A minibinder against a DUF5615 domain-containing protein

The target is a DUF5615 domain-containing protein from a Candidatus Lokiarchaeota archaeon. Its site consists of a strand near the end of the chain and the helical surface beside it.

Target sequence: MKFLLDENVPLSIKEIINKLGYETITLKDENKLGIKNGEVAELSIKKNAIIITLDSDFLSIKKELLERCKIIYIKLHPRDPKIIASIVQKYLDNAVNKLNNPGKIILSENEIRFESP

Starting binder, 75 residues: NPTITIRQLGPDAFEFTYRLDPEDTAVLVARDRDDDDGMSDRERRRRFREWFREFMDMARDFRRAALRRRRAAAQ

Predicted starting complex, target first:
Amino acid sequence: MKFLLDENVPLSIKEIINKLGYETITLKDENKLGIKNGEVAELSIKKNAIIITLDSDFLSIKKELLERCKIIYIKLHPRDPKIIASIVQKYLDNAVNKLNNPGKIILSENEIRFESP
Amino acid sequence: NPTITIRQLGPDAFEFTYRLDPEDTAVLVARDRDDDDGMSDRERRRRFREWFREFMDMARDFRRAALRRRRAAAQ
């Protein structure tokens, strides 16, 4: 139940996730700012962590990696931190319950969407 | 009233939607990997039943979580 937060995830979201009872890893803490999405995916597998990203390009990484990852993509434009927080508070527990195995989940304000790799 | 919608995306791909109301929707997209063999009709029906069961379990858990959240917000 660890989350790897992509570098563009607002810092306030880290605190919310911790208050919900989950551990977080940031790319800054791992000295890995600026690495490519495929490398973030590899790190997530190594750390057994669920990726949280705001970047839809993450869903276009190599299929072999995508099939091994646990990904939560927050689909929101504009990326208002208050709305991101509400999405996380609303749906994160449901998302975790469905990510025992690799897969991807797309969260928006009123929808949780589950897609198998 | 909650609704369930099933949309076929391809020969072996389906989108199952549970809409509790406009503010809470859960979607399961289920597909086989690219399959270059001819899957039998029996195998396709078995796979579909498995996906539908998974979807209904998800929808039940989703509905319970949504209603709990709404009650907590009302307090």

The binder's third strand pairs with the target's strand, with backbone hydrogen bonds running from binder Thr25, Val27 and Val29 to target Asn110, Ile112 and Phe114. A binder helix covers the neighboring surface, including target Lys90, Tyr91 and Lys98. Every structure and outcome described here is computed, not measured. Each mutant is made from and compared with the baseline, the best design so far.

The first mutant has serine in place of Phe62, a binder helix residue that rests against target Tyr91 and Ile112. With this change, the predicted hold on the target loosens greatly. No reliable model of the complex emerges. A small polar side chain probably cannot cover the nonpolar surface that the ring occupies.

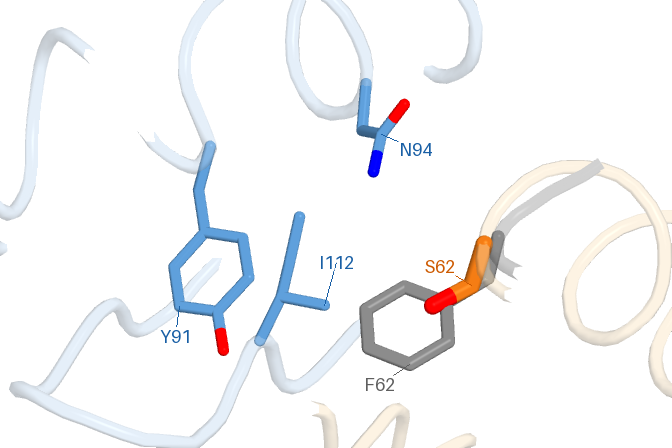
Serine (orange) in place of Phe62 (gray), superimposed on the baseline pose, with target Tyr91, Asn94 and Ile112 (blue). The close-ups each come from a single predicted structure, whose polar contacts are dashed; the description keeps to bonds found in a majority of the models.

The second mutant has tyrosine in place of Asp24, which forms a salt bridge with target Lys90 and a hydrogen bond with Tyr91. This binder is predicted to engage the target far less tightly than the baseline does. The ring lies against Lys90, but both polar bonds disappear. Binder Glu23 also loses its backbone bond to Lys90, and binder Arg69 trades its packing there for a bond to the backbone of target Gln89. An aromatic contact seems a poor substitute for the carboxylate.

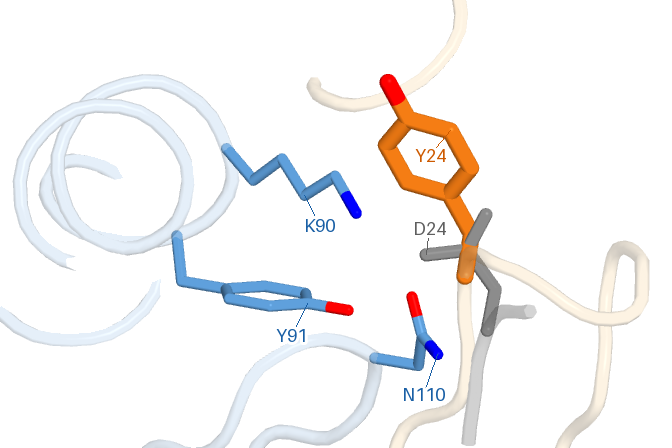
Tyrosine in place of Asp24, with target Lys90, Tyr91 and Asn110.

Next come phenylalanine in place of Val29 and tyrosine in place of Arg69. The valine pairs with target Phe114 and touches Glu115, while the arginine lies along target Lys90 and bonds to its backbone. If the binder takes on both changes, its engagement is expected to be severely impaired. The binder cannot be placed with confidence, and the effects of the two rings cannot be separated.

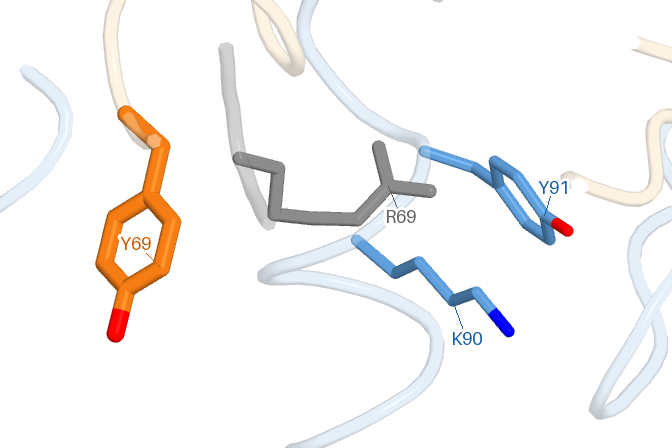
Tyrosine in place of Arg69, superimposed on the baseline pose, with target Lys90 and Tyr91.

The fourth mutant has glutamate in place of Asp24, the partner of target Lys90 and Tyr91. With this change, the modelled hold tightens, and the mutant becomes the baseline. Glu24 keeps the hydrogen bond to Tyr91, although Lys90 loses both the salt bridge and its bond to binder Glu23. Elsewhere, binder Glu54 gains a salt bridge with target Lys98. The extra methylene may let the binder settle differently while still reaching the tyrosine.

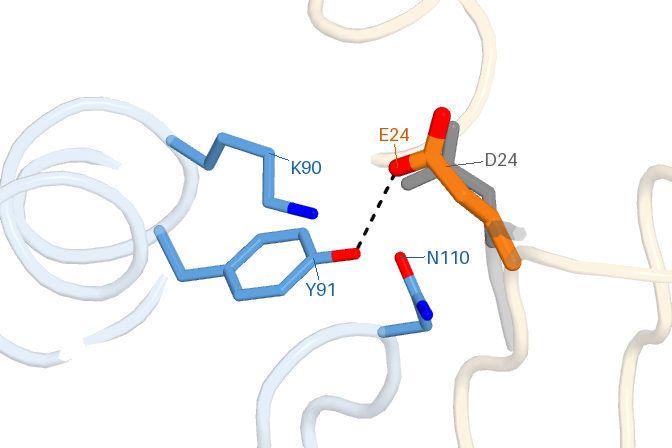
Glutamate in place of Asp24, with target Lys90, Tyr91 and Asn110.

In the binder helix, arginine is tried in place of Ala65, which just grazes target Asn94. The binder bearing it is predicted to engage the target much less tightly than the baseline does. Its pose is uncertain, so crowding by the long side chain is only a possible explanation.

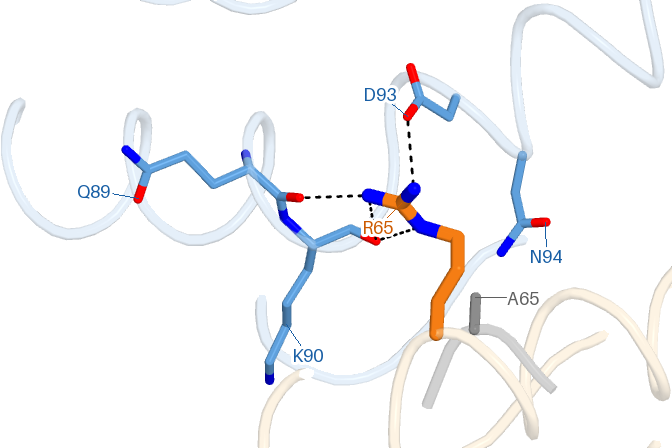
Arginine in place of Ala65, with target Gln89, Lys90, Asp93 and Asn94.

The sixth mutant combines glutamine in place of Glu24, the partner of target Tyr91, with lysine in place of Arg31, which brushes target Ser116. If the binder takes on this pair, its computed engagement is greatly impaired. Gln24 only skims target Lys90, Tyr91 and Asn110, and Lys31 makes no lasting contact. The missing hydrogen bond is a plausible cause, since a neutral amide is a weaker acceptor than a carboxylate, but neither change is tested alone.

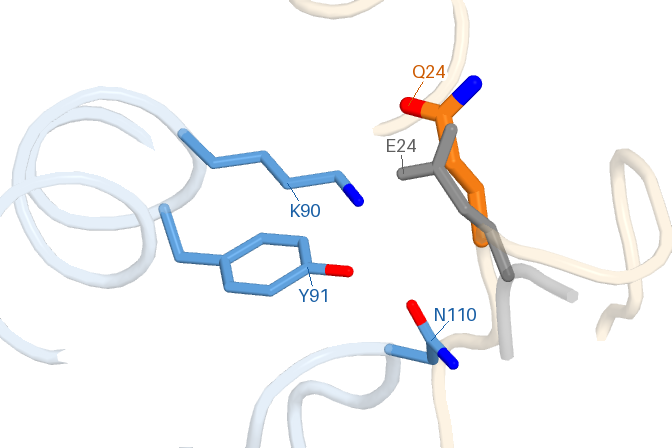
Glutamine in place of Glu24, with target Lys90, Tyr91 and Asn110.

Another mutant has asparagine in place of Asp12, a binder loop residue without a consistent partner on the target. With this change, the predicted hold is essentially unchanged, and the baseline stays. Asn12 finds no partner either, which suggests that this charge matters little.

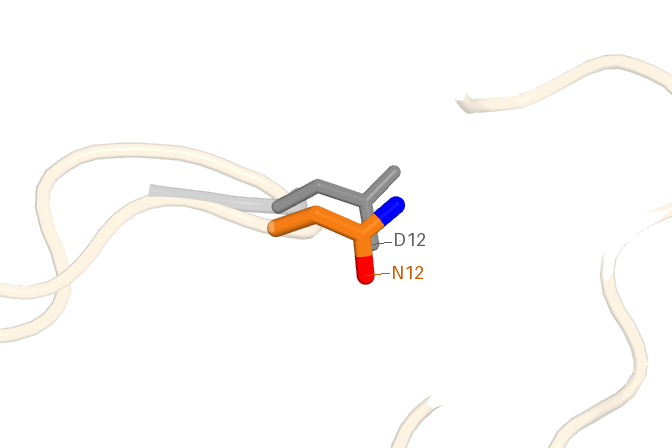
Asparagine in place of Asp12, with no target residue near enough to be drawn.

The eighth mutant has tyrosine in place of Glu24 and glutamine in place of Arg69, residues that bond to target Tyr91 and the Lys90 backbone respectively. The binder bearing both is predicted to engage the target far less tightly than the baseline does. Both new side chains lean on Lys90, and Gln69 bonds to the backbone of target Gln89. The Tyr91 bond is gone, as is the bridge from binder Glu54 to target Lys98. The earlier result with tyrosine alone suggests that it could account for much of the loss.

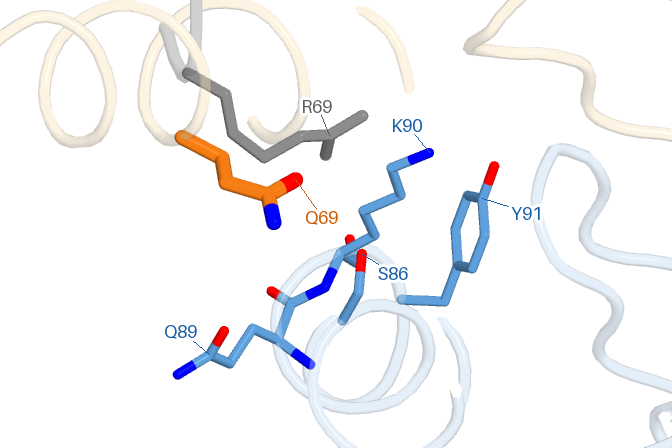
Glutamine in place of Arg69, with target Ser86, Gln89, Lys90 and Tyr91.

Alanine is then tried in place of Glu23, a loop residue that lightly touches target Asn110. If the binder takes on this change, its engagement is expected to be preserved, and the baseline is kept. Ala23 makes the same light contact, so the acid appears dispensable. Binder Met58 also comes to rest on target Ile112, without evident benefit.

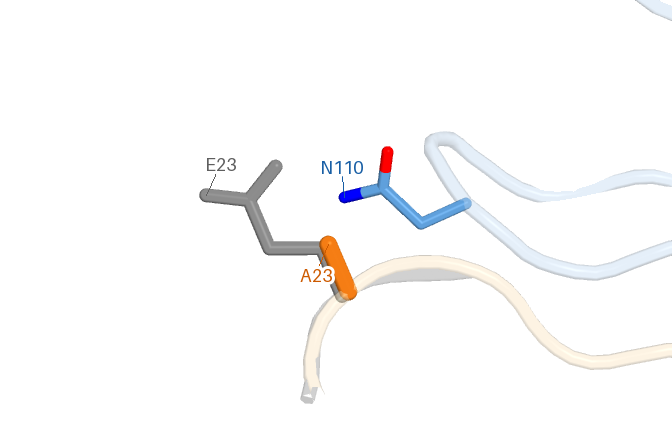
Alanine in place of Glu23, with target Asn110.

The tenth mutant has methionine in place of Ala26, a residue of the pairing strand that scarcely reaches target Ile112. With this change, the computed hold loosens sharply. Met26 lies against target Ile112 and Phe114, a seemingly suitable nonpolar match, so the contacts do not explain the loss.

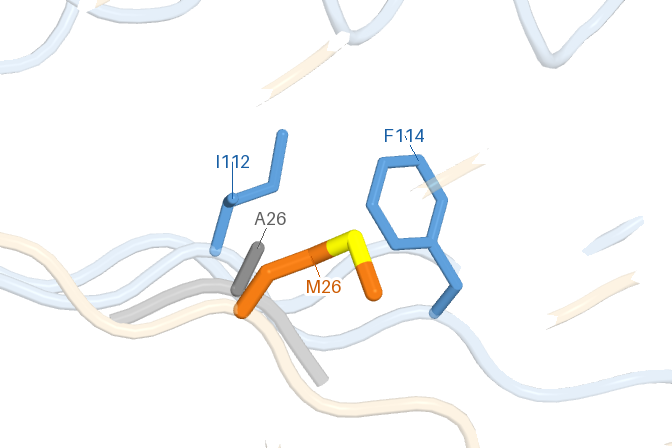
Methionine in place of Ala26, with target Ile112 and Phe114.

On the same strand, serine in place of Thr25 is paired with phenylalanine in place of Ala26. The threonine makes backbone bonds with target Asn110 and Ile112 and rests on Glu111, while the alanine grazes Ile112. This binder is predicted to engage the target less tightly than the baseline does. Ser25 keeps the backbone bonds and adds a hydrogen bond to Glu111, and Phe26 meets target Lys98, Ile112 and Phe114. Binder Asp61 gains a backbone bond to target Asn94, but binder Glu54 loses its bridge to Lys98. The ring may disturb that bridge, though the serine's part is unresolved.

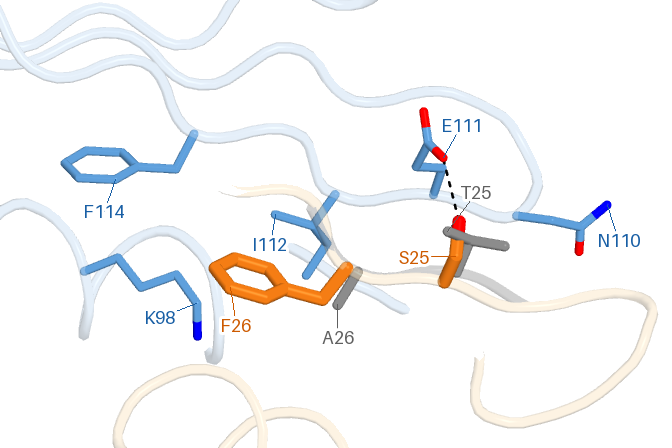
Serine in place of Thr25 and phenylalanine in place of Ala26, with target Lys98, Asn110, Glu111, Ile112 and Phe114.

The twelfth mutant has glutamine in place of Glu24 and asparagine in place of Glu54, the partners of target Tyr91 and Lys98. If the binder takes on both amides, its engagement is expected to be badly impaired. The prediction yields no dependable pose. Neutralizing the two acids may weaken both polar links at once.

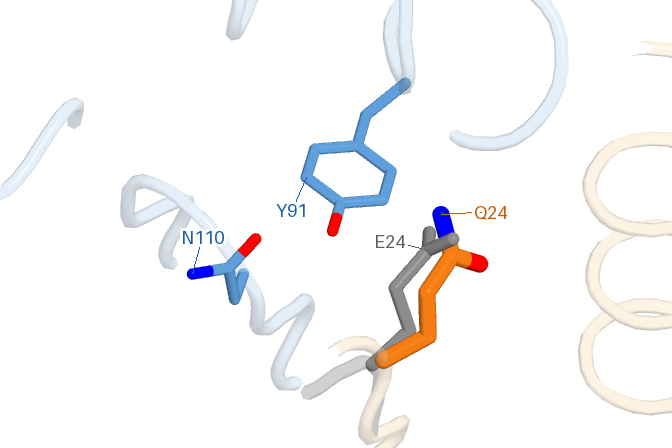
Glutamine in place of Glu24, with target Tyr91 and Asn110.

Next are tryptophan in place of Val27 and tyrosine in place of Arg69. The valine pairs with target Ile112 and Phe114 and nestles against Glu111 and Arg113, while the arginine holds the backbone of target Lys90. With these changes, the predicted hold loosens greatly. No convincing complex is found. Both mutants containing Tyr69 end this way, which casts suspicion on it, but each also carries a bulky change in the strand.

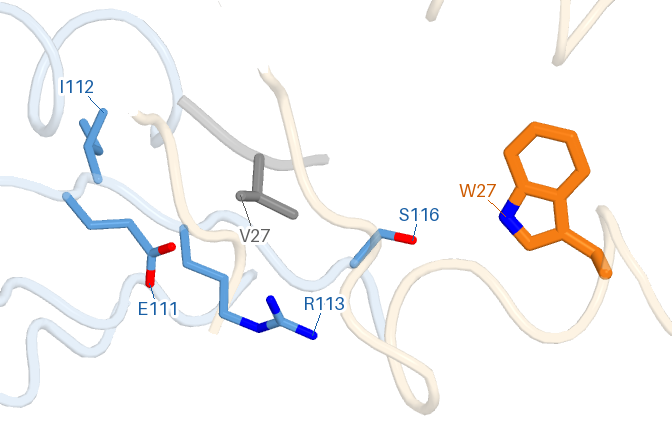
Tryptophan in place of Val27, superimposed on the baseline pose, with target Glu111, Ile112, Arg113 and Ser116.

The fourteenth mutant has valine in place of Glu24, the hydrogen-bond partner of target Tyr91. The binder bearing it is predicted to engage the target far less tightly than the baseline does. Val24 merely brushes target Asn110. Its side chain cannot accept a hydrogen bond, and this single change strengthens the inference that the link to Tyr91 matters.

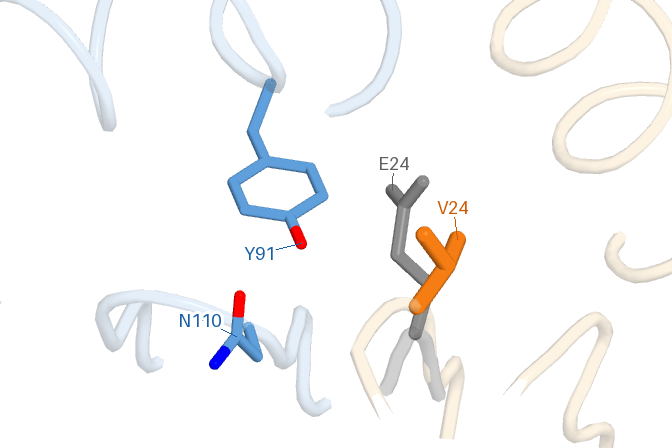
Valine in place of Glu24, with target Tyr91 and Asn110.

Arginine is tried in place of Glu23, which sits at the fringe of target Asn110. If the binder takes on this charge reversal, its modelled engagement is about preserved, and the baseline stays. Arg23 makes the same faint contact, probably too peripheral for its charge to count.

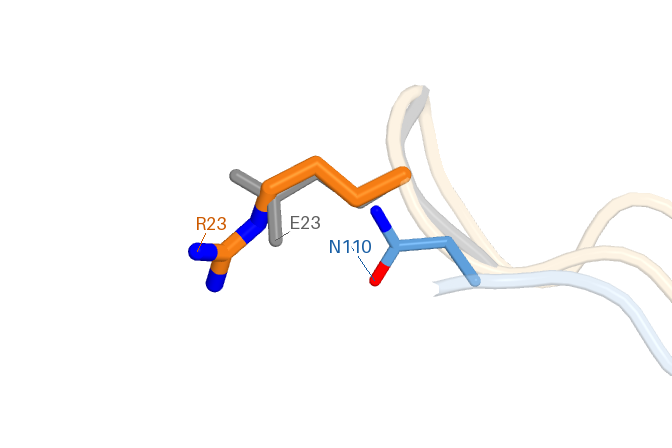
Arginine in place of Glu23, with target Asn110.

The sixteenth mutant has glycine in place of Glu23, beside target Asn110, and arginine in place of Asp57, a helix residue with no persistent target contact. With these changes, the predicted hold tightens, and both enter the baseline. Gly23 still only grazes Asn110, and Arg57 has no regular partner on the target. Binder Met58 gains contact with target Ile112, but it also does so with Ala23 to no advantage, so the contacts leave the gain unexplained. Greater loop freedom or altered helix charge may contribute, and neither change can be credited alone.

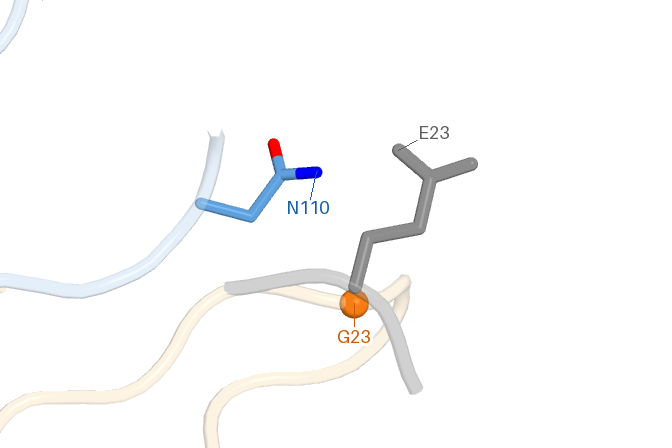
Glycine in place of Glu23, with target Asn110.

On this baseline, methionine in place of Ala26 is combined with arginine in place of Ala65. The alanines lightly touch target Ile112 and Asn94 respectively. The binder bearing both changes is predicted to engage the target much less tightly than the baseline does. Met26 meets target Ile112 and Phe114, Arg65 lies on Asp93 and Asn94, and binder Asp61 bonds to target Asn97. However, binder Glu24 gives up its Tyr91 bond to rest on target Lys90, and binder Met58 leaves Ile112. Given its earlier effect alone, the arginine may be displacing the binder.

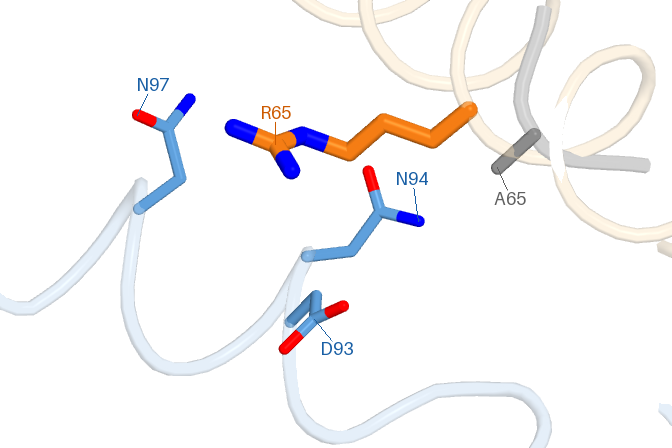
Arginine in place of Ala65, with target Asp93, Asn94 and Asn97.

The eighteenth mutant has asparagine in place of Asp12, which lacks a target partner, and methionine in place of Ala26, next to target Ile112. If the binder takes on both, its engagement is expected to be roughly preserved, and the baseline stands. Asn12 remains unpartnered. Met26 again covers target Ile112 and Phe114, while binder Met58 and Leu28 lose their respective contacts with them, so one set of contacts may simply replace another. Why methionine is tolerated here but costly earlier is unclear, since both the baseline and position 12 differ.

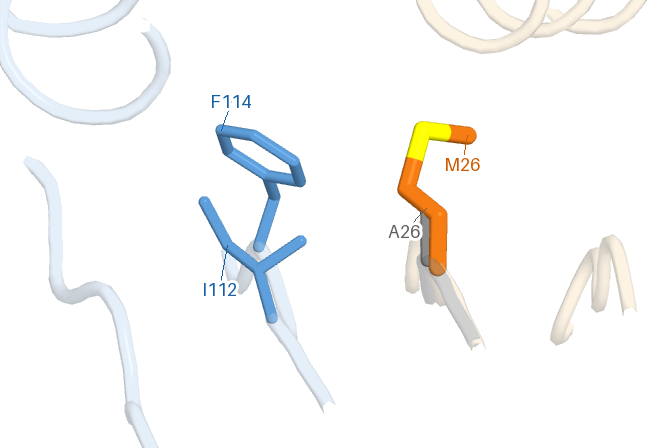
Methionine in place of Ala26, with target Ile112 and Phe114.

The best design overall is the sixteenth mutant, with glycine in place of Glu23, glutamate in place of Asp24 and arginine in place of Asp57. It is predicted to bind far better than the starting design, and its interface is modelled with confidence.

Final sequence: NPTITIRQLGPDAFEFTYRLDPGETAVLVARDRDDDDGMSDRERRRRFREWFREFMRMARDFRRAALRRRRAAAQ

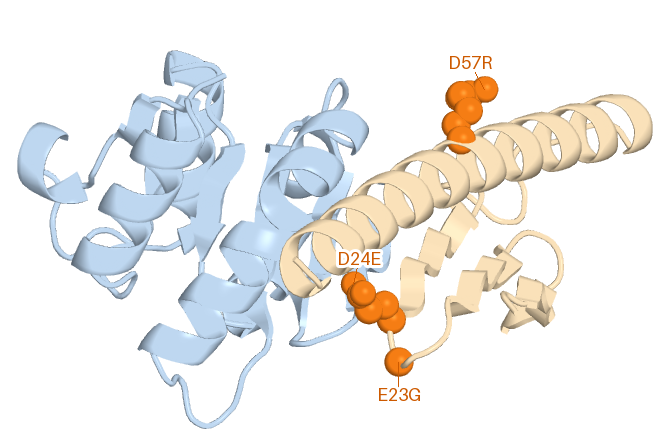
The final complex, with the target pale blue, the binder pale orange and the side chains that differ from the start as orange spheres.

Against this target, the predictions favor a binder strand that pairs through Thr25, Val27 and Val29, with nonpolar Leu28, Met58 and Phe62 covering target Tyr91, Ile112 and Phe114. They favor an acid at binder position 24, preferably glutamate, bonded to target Tyr91. Around this core, the best model has salt bridges from binder Glu15, Arg33 and Glu54 to target Arg113, Glu67 and Lys98 respectively, and binder Arg69 bonded to the backbone of target Lys90, although none of these residues is changed alone. Binder positions 12 and 23 tolerate the changes tried, and Gly23 and Arg57 are favored as a pair.

The predictions disfavor losing the carboxylate at binder position 24, shrinking Phe62 to serine and putting arginine at 65. Large rings at 27 or 29 fare poorly together with tyrosine at 69, and enlarging Ala26 brings no gain in any setting tried. At this site, added contacts alone are a poor guide to predicted binding, and keeping the strand pairing, the nonpolar cover and the bond to target Tyr91 appears to matter more.